Researcher: The target is a DUF2789 domain-containing protein, possibly just one domain of it: MDLPNPSLTGLFDQLGLDSDEASIQKFIAEHQLDQDTKLIDAPFWSDQQRSFLKEELHSDAEWAPIVDELNVALHPQA

The starting binder is a nanobody, numbered sequentially rather than by an antibody scheme: QVQLQESGGGLVQAGGSLRLSCAASGTISGILGTGWYRQAPGKEREFVATITASGYTYYADSVKGRFTISRDNAKNTVYLQMNSLKPEDTAVYYCAVYKRSSPLSYETYVYWGQGTQVTVSS

Modelled complex:
């Protein structure tokens, strides 16, 4: 699978989600996670989305920072 | 090692405004995002707002519509504009930076500032 250059927009494209700024902002607002829920384990992923994140992106050195940024966005630490 | 310098706290009357700054220096590569947190006496620290490296934001319900987080990439500084301040906003406000430990690591470190006092009088 050929992946685009790493970005949050590219990540949302690969996940089959609307990837414009407003859609990403809305996703973040609507999908906040408890501190003890890992991003990969979030209930709102489809099986295909979870598999893609786990198997394709998480181990990719270029994409790992993008996945980590999403994780920060969904886990405010307090 | 990243250094955080917070500023902009103080005493303000209810309904007033303050702008907090969090300037990051040192090793600033790998910053994933910056957050503001606050702690009132006798309470646990609570989340206020975050902004990610790409500029996406999220706010606690208690401040939404009154506070705005923003980033000036040229100055490596994140701001918290606090409008319509209420006495319940009185707290020490902390800046926090989320950073990767290395390019090959999947661990995130959190670096905290020393805090700045905000006191809102009635």
């Amino acid at each position: 699978m050929d992946l685009p250059n790493p970005s949050l927009t590219g990540l949302f494209d690969q996940l089959g989600l609307d990837s414009d700024e407003a859609s990403i902002q809305k996703f973040i607002a609507e999908h906040q996670l408890d501190q003890d829920t890992k991003l990969i384990d979030a209930p709102f992923w489809s099986d295909q989305q979870r598999s893609f994140l786990k198997e394709e992106l998480h181990s990719d050195a270029e994409w790992a920072p993008i996945v980590d940024e999403l994780n920060v966005a969904l886990h405010p630490q307090a | 090692q990243v250094q955080l310098q917070e500023s902009g706290g103080g005493l303000v009357q209810a309904g007033g405004s303050l702008r907090l700054s969090c300037a990051a220096s040192g090793t600033i590569s790998g910053i994933l995002g910056t957050g503001w947190y606050r702690q009132a006496p006798g309470k646990e620290r609570e989340f206020v707002a975050t902004i990610t490296a790409s500029g996406y934001t999220y706010y606690a319900d208690s401040v939404k519509g009154r506070f705005t987080i923003s980033r000036d990439n040229a100055k490596n500084t994140v701001y918290l504009q606090m409008n319509s301040l209420k006495p319940e906003d009185t707290a020490v406000y902390y800046c926090a930076v989320y950073k990767r430990s290395s390019p090959l690591s999947y661990e995130t470190y959190v670096y905290w500032g020393q805090g700045t006092q905000v006191t809102v009088s009635s």

Where does it sit?

Modeller: On a mostly helical surface. Its CDR2 meets the target's Leu8, the Glu21 to Gln32 stretch and Glu69; CDR1 and CDR3 lie around target Asp68 and Val72; and its framework touches the target's tail. All structures and binding effects here are computed, with nothing made or measured.

Researcher: Consider S54T/Y56L/Y98S/R100T. Binder Ser54 hydrogen-bonds to target Glu69, Tyr56 rests against target Leu8, Glu21, Ile24, Gln25 and Ile28, Tyr98 touches target Val72 and Gln77, and Arg100 forms a salt bridge with target Asp68. Does this raise, lower or preserve binding?

Modeller: It lowers predicted binding sharply, leaving no reliable pose. Two rings and a charge go together, so no single replacement can be blamed.

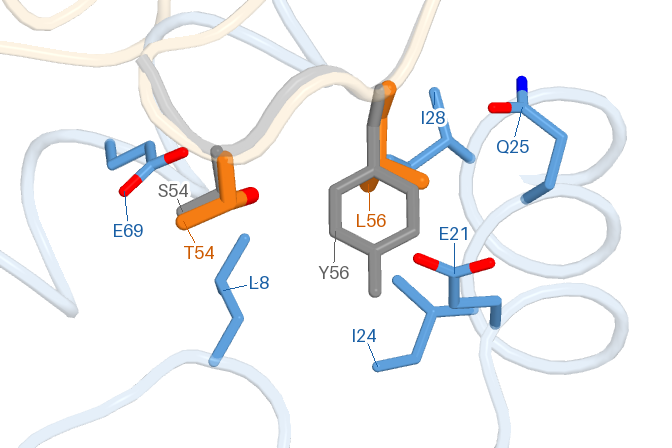
Y56L and S54T near target Leu8, Ile24, Ile28 and Glu69, with old side chains gray, new ones orange and the target blue. Here and below, any dashes link polar atoms that lie close in one sampled model; the text goes by what most predictions agree on, which may be fewer bonds.

Researcher: Is L32S/T57I/Y98R/V110I a stronger binder? Leu32 lies against target Asp68 and Val72, Thr57's backbone bonds to target Gln25, Tyr98 also covers Val72, and Val110 grazes target Gln77.

Modeller: No, it is predicted to be much weaker, with no clear placement. Surrounding the target's hydrophobic Val72 with polar groups may contribute.

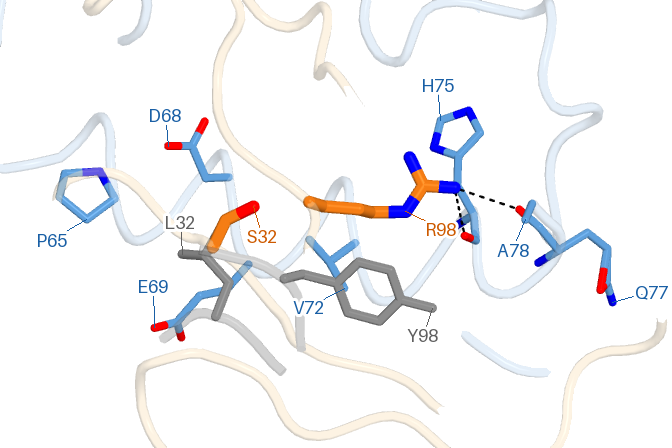
Y98R and L32S near target Asp68, Val72 and Gln77.

Researcher: Does R100K compromise binding relative to the reference, our best design so far? The arginine contacts target Pro65 and Asp68.

Modeller: Yes, severely in the prediction, and the pose becomes uncertain. Lysine keeps the charge, so arginine's reach and flat, multiply bonding guanidinium probably matter.

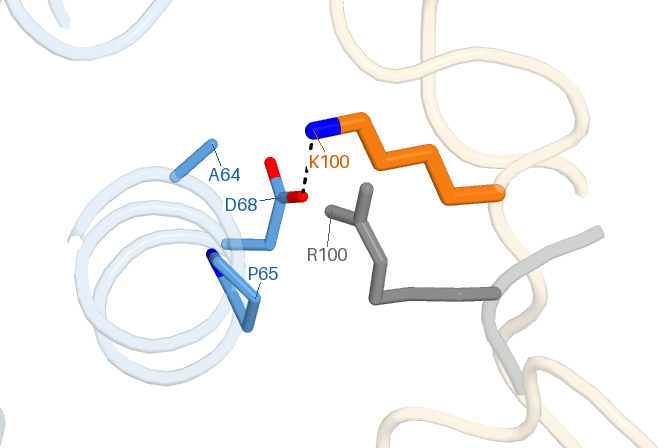
R100K near target Ala64, Pro65 and Asp68.

Researcher: What does T52M do to affinity? Thr52 hydrogen-bonds to target Glu69 and touches target Ala73.

Modeller: It greatly reduces computed affinity, and no trustworthy pose emerges. Methionine lacks the hydroxyl and is probably too long here.

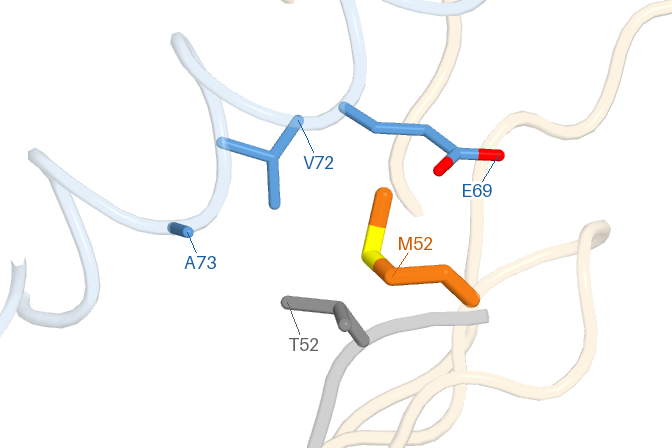
T52M near target Glu69, Val72 and Ala73.

Researcher: Where does L32I/A53S/Y58I/Y106F stand? On the target, Leu32 meets Asp68 and Val72, Ala53 brushes Glu69, Tyr58 meets Ala29 and Gln32, and Tyr106 touches Ala64 and bonds to the backbone of His58.

Modeller: Far behind the reference in predicted binding. Without a dependable pose, the cause is unclear.

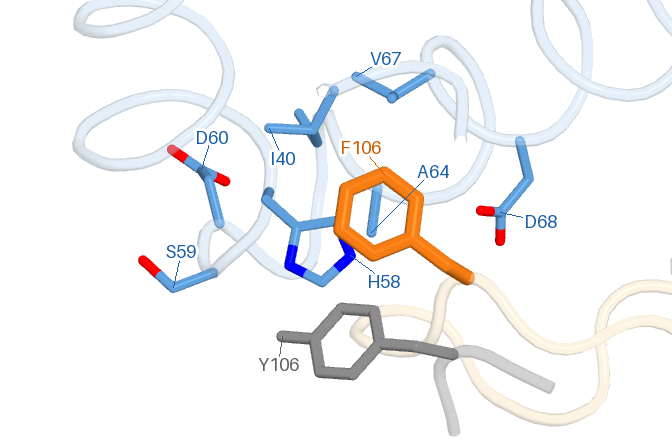
Y106F near target His58, Asp60 and Ala64.

Researcher: Does S54L hold the target more firmly? Ser54 bonds to target Glu69 through both backbone and hydroxyl.

Modeller: No, much less firmly by prediction, with the placement unresolved. Leucine likely crowds the carboxylate while offering it no side-chain hydrogen bond.

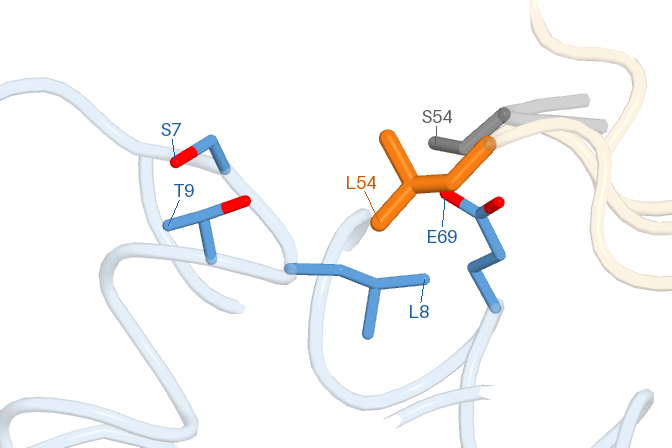
S54L near target Leu8, Thr9 and Glu69.

Researcher: Consider S54R/Y56W/Y98W/S105A. The first three positions meet target Glu69, the Leu8 patch and Val72 respectively; Ser105 has no lasting contact. Which way does binding move?

Modeller: Steeply down in the model, which finds no convincing pose. Arginine could complement Glu69, but three enlarged side chains may not fit.

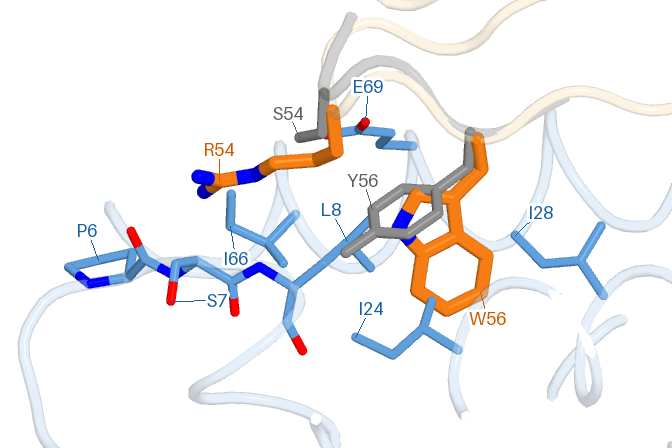
Y56W and S54R near target Leu8, Ile24, Ile28 and Glu69.

Researcher: Is L32G/A53G/Y56G/R100K stronger? Those positions touch target Val72, Glu69, the Leu8 patch and Asp68 respectively.

Modeller: No, it is expected to be far weaker, and cannot be placed reliably. R100K is already damaging alone, and the glycines probably remove packing and loosen the loops.

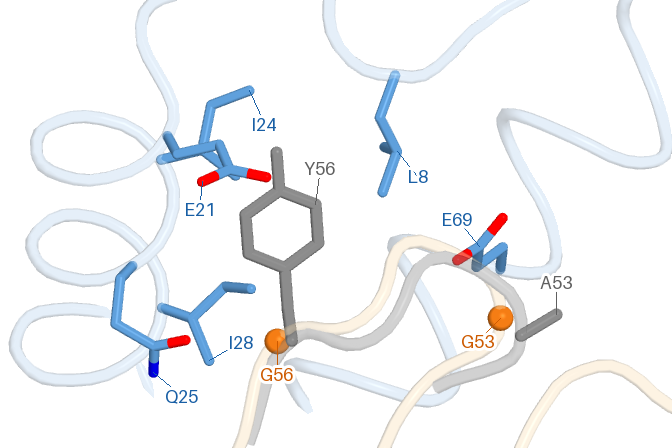
Y56G and A53G near target Leu8, Ile24, Ile28 and Glu69.

Researcher: Does T57H/Y58H/Y98M/Y106N compromise binding? On the target, Thr57 bonds to Gln25, Tyr58 touches Ala29 and Gln32, Tyr98 covers Val72 and Gln77, and Tyr106 meets His58 and Ala64.

Modeller: No, it is a predicted improvement and becomes the reference. Binder His57 keeps the backbone bond and adds packing against target Gln25, while binder His58 retains target Gln32. Met98 stays on target Val72, and Asn106 only skims target His58 and Asp68. The added packing may help, but nothing isolates it.

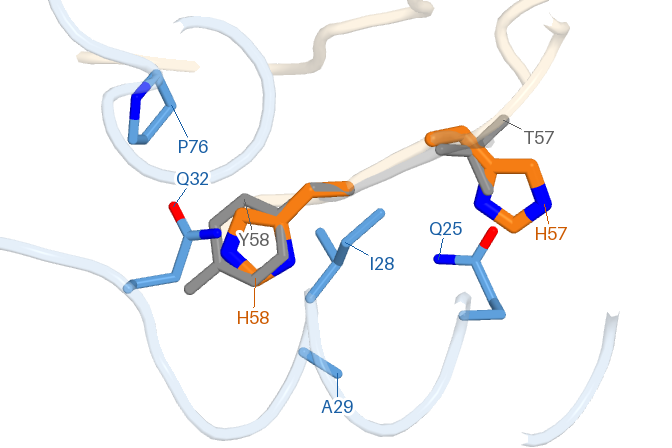
Y58H and T57H near target Gln25, Ala29 and Gln32.

Researcher: What does L32I/Y56F/R100M/L104W do to affinity? Leu32 now touches target Asp68, Glu69 and Val72, Tyr56 covers the target's Leu8 patch, Arg100 pairs with Asp68, and Leu104 has no stable partner.

Modeller: It reduces predicted affinity heavily, and the pose shifts. Phe56 keeps the patch and Trp104 grazes target Leu57, but Ile32 loses Glu69, Met100 cannot form the salt bridge, and binder Tyr37 loses its bond to the backbone of target Pro76. The missing salt bridge is a plausible contributor.

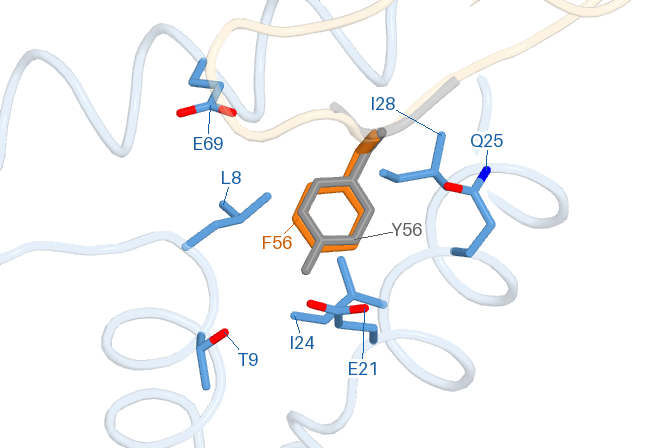
Y56F near target Leu8, Glu21, Ile24 and Ile28.

Researcher: Where does S54G stand, with the serine that bonds to target Glu69 reduced to backbone?

Modeller: Far behind the reference, as modelled. The backbone bond survives, but the binder shifts, its Arg100 leaving target Pro65 and its Trp112 leaving target Ala78. Glycine cannot crowd anything, which suggests the hydroxyl itself matters.

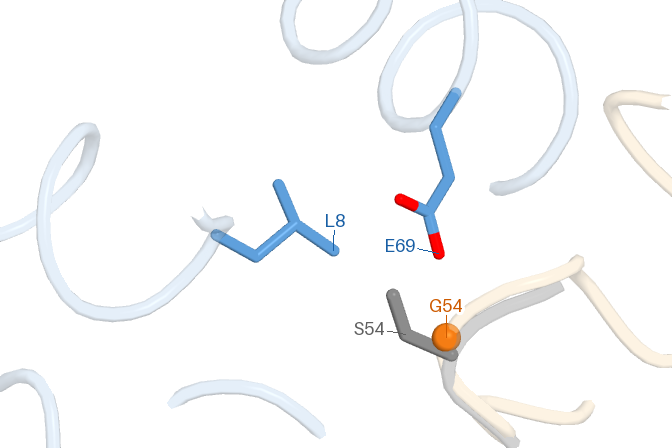
S54G near target Leu8 and Glu69.

Researcher: Does S54M/R100Y/L104M/V110A grip more firmly? Ser54 and Arg100 engage target Glu69 and Asp68, Leu104 lacks a regular contact, and Val110 now touches target Ala78.

Modeller: No, the predicted grip is much looser, with no credible pose. Both target acids lose a side-chain partner, which probably suffices.

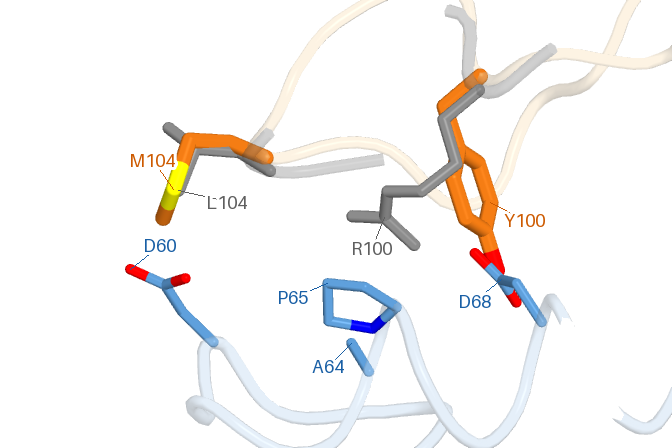
R100Y and L104M near target Asp60, Pro65 and Asp68.

Researcher: Consider H58Y, restoring the original residue where binder His58 touches target Gln32. Does binding rise, fall or hold?

Modeller: Predicted binding falls a long way. The nanobody adopts a different pose, with Tyr58 against target Ala64. Tyrosine sits near Gln32 in the starting design, so the preference for histidine seems to depend on the accompanying replacements.

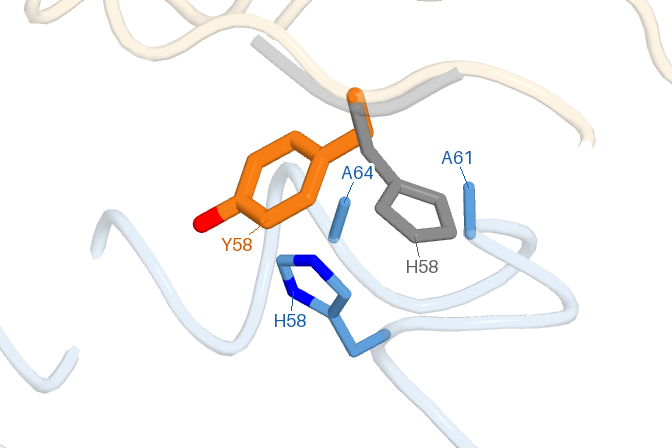
H58Y near target His58, Ala61 and Ala64.

Researcher: Is L104E a stronger binder? Leu104 has no persistent target contact.

Modeller: Yes, it is predicted to be stronger, and becomes the reference. Glu104 has no persistent contact either, so the interface doesn't explain the gain. Perhaps a charged side chain suits an exposed loop position.

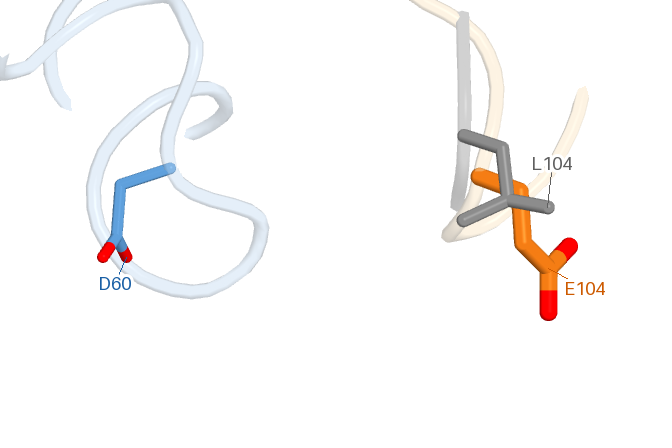
L104E shown with target Asp60.

Researcher: Does A53Y compromise binding? Ala53's backbone now hydrogen-bonds to target Glu69.

Modeller: Yes, greatly, in the prediction. That bond moves to target Asp68 as the pose shifts. Binder Tyr37 loses target Pro76 and Ala78, and binder Trp112 also loses Ala78. The ring is probably too bulky for the original arrangement.

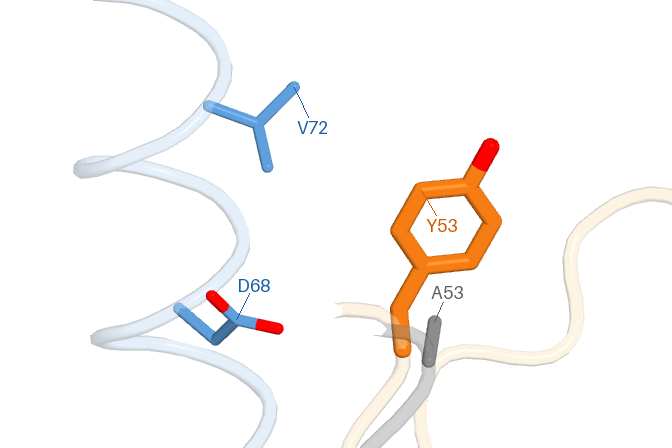
A53Y near target Asp68 and Val72.

Researcher: What does L32Y/T52K/Y56I/N106P do to affinity? On the target, Leu32 meets Asp68, Glu69 and Val72, Thr52 bonds to Glu69, Tyr56 covers the Leu8 patch, and Asn106 now rests against His58.

Modeller: Expected affinity drops sharply, and the placement is uncertain. Lysine may be too long at 52, like methionine, though any of the four could contribute.

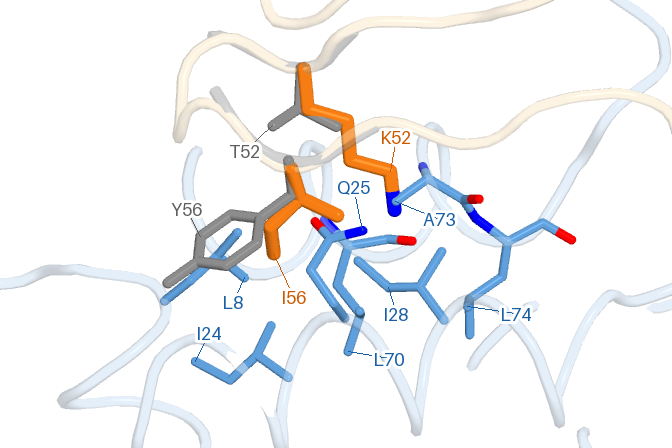
Y56I and T52K near target Leu8, Ile24, Ile28 and Ala73.

Researcher: Where does A53V/S54F/R100L/T108K stand? Ala53 and Ser54 bond to target Glu69, Arg100 pairs with target Asp68, and Thr108 brushes that aspartate.

Modeller: Far behind in predicted binding, without a reliable pose. Hydrophobic side chains replace partners of both acids, and Lys108 apparently cannot compensate.

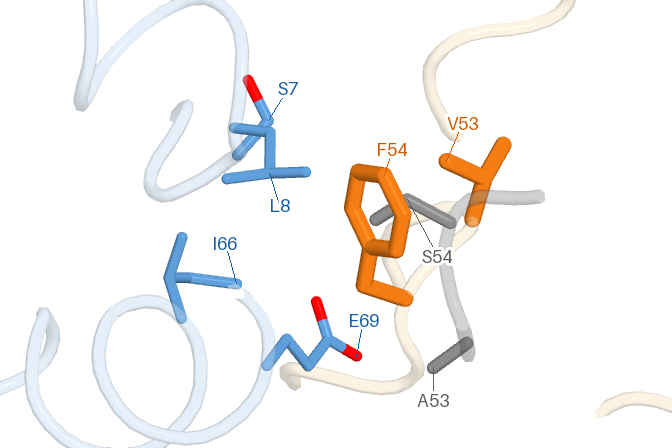
S54F and A53V near target Leu8, Ile66 and Glu69.

Researcher: Which design is best overall?

Modeller: T57H/Y58H/Y98M/L104E/Y106N, which has a confidently modelled interface and better predicted binding than the start: QVQLQESGGGLVQAGGSLRLSCAASGTISGILGTGWYRQAPGKEREFVATITASGYHHYADSVKGRFTISRDNAKNTVYLQMNSLKPEDTAVYYCAVMKRSSPESNETYVYWGQGTQVTVSS

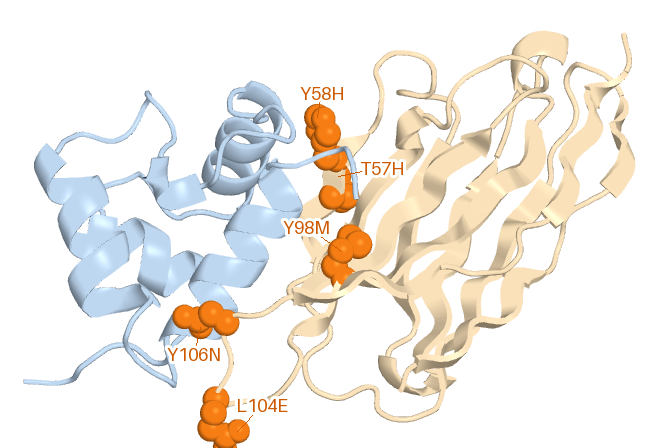
The final complex, with the target pale blue, the binder pale orange and side chains that differ from the start as orange spheres.

Researcher: What does this target want from a binder?

Modeller: The predictions favor small residues around target Glu69, namely binder Thr52, Ala53 and Ser54, with both hydroxyls intact, and Arg100 against target Asp68. Single replacements support each of these.

They also favor Tyr56 on the target's Leu8, Ile24 and Ile28 patch, and hydrophobic Leu32 and Met98 on target Val72, although these positions change only in combinations. Binder His57 and His58 suit target Gln25 and Gln32 in this background, Glu104 is preferred to leucine, and framework Tyr37, Phe47 and Trp112 hold the target's tail.

The predictions argue against adding bulk at binder positions 52 to 54, removing the Ser54 hydroxyl, restoring Tyr58 alone, or treating lysine as a substitute for Arg100.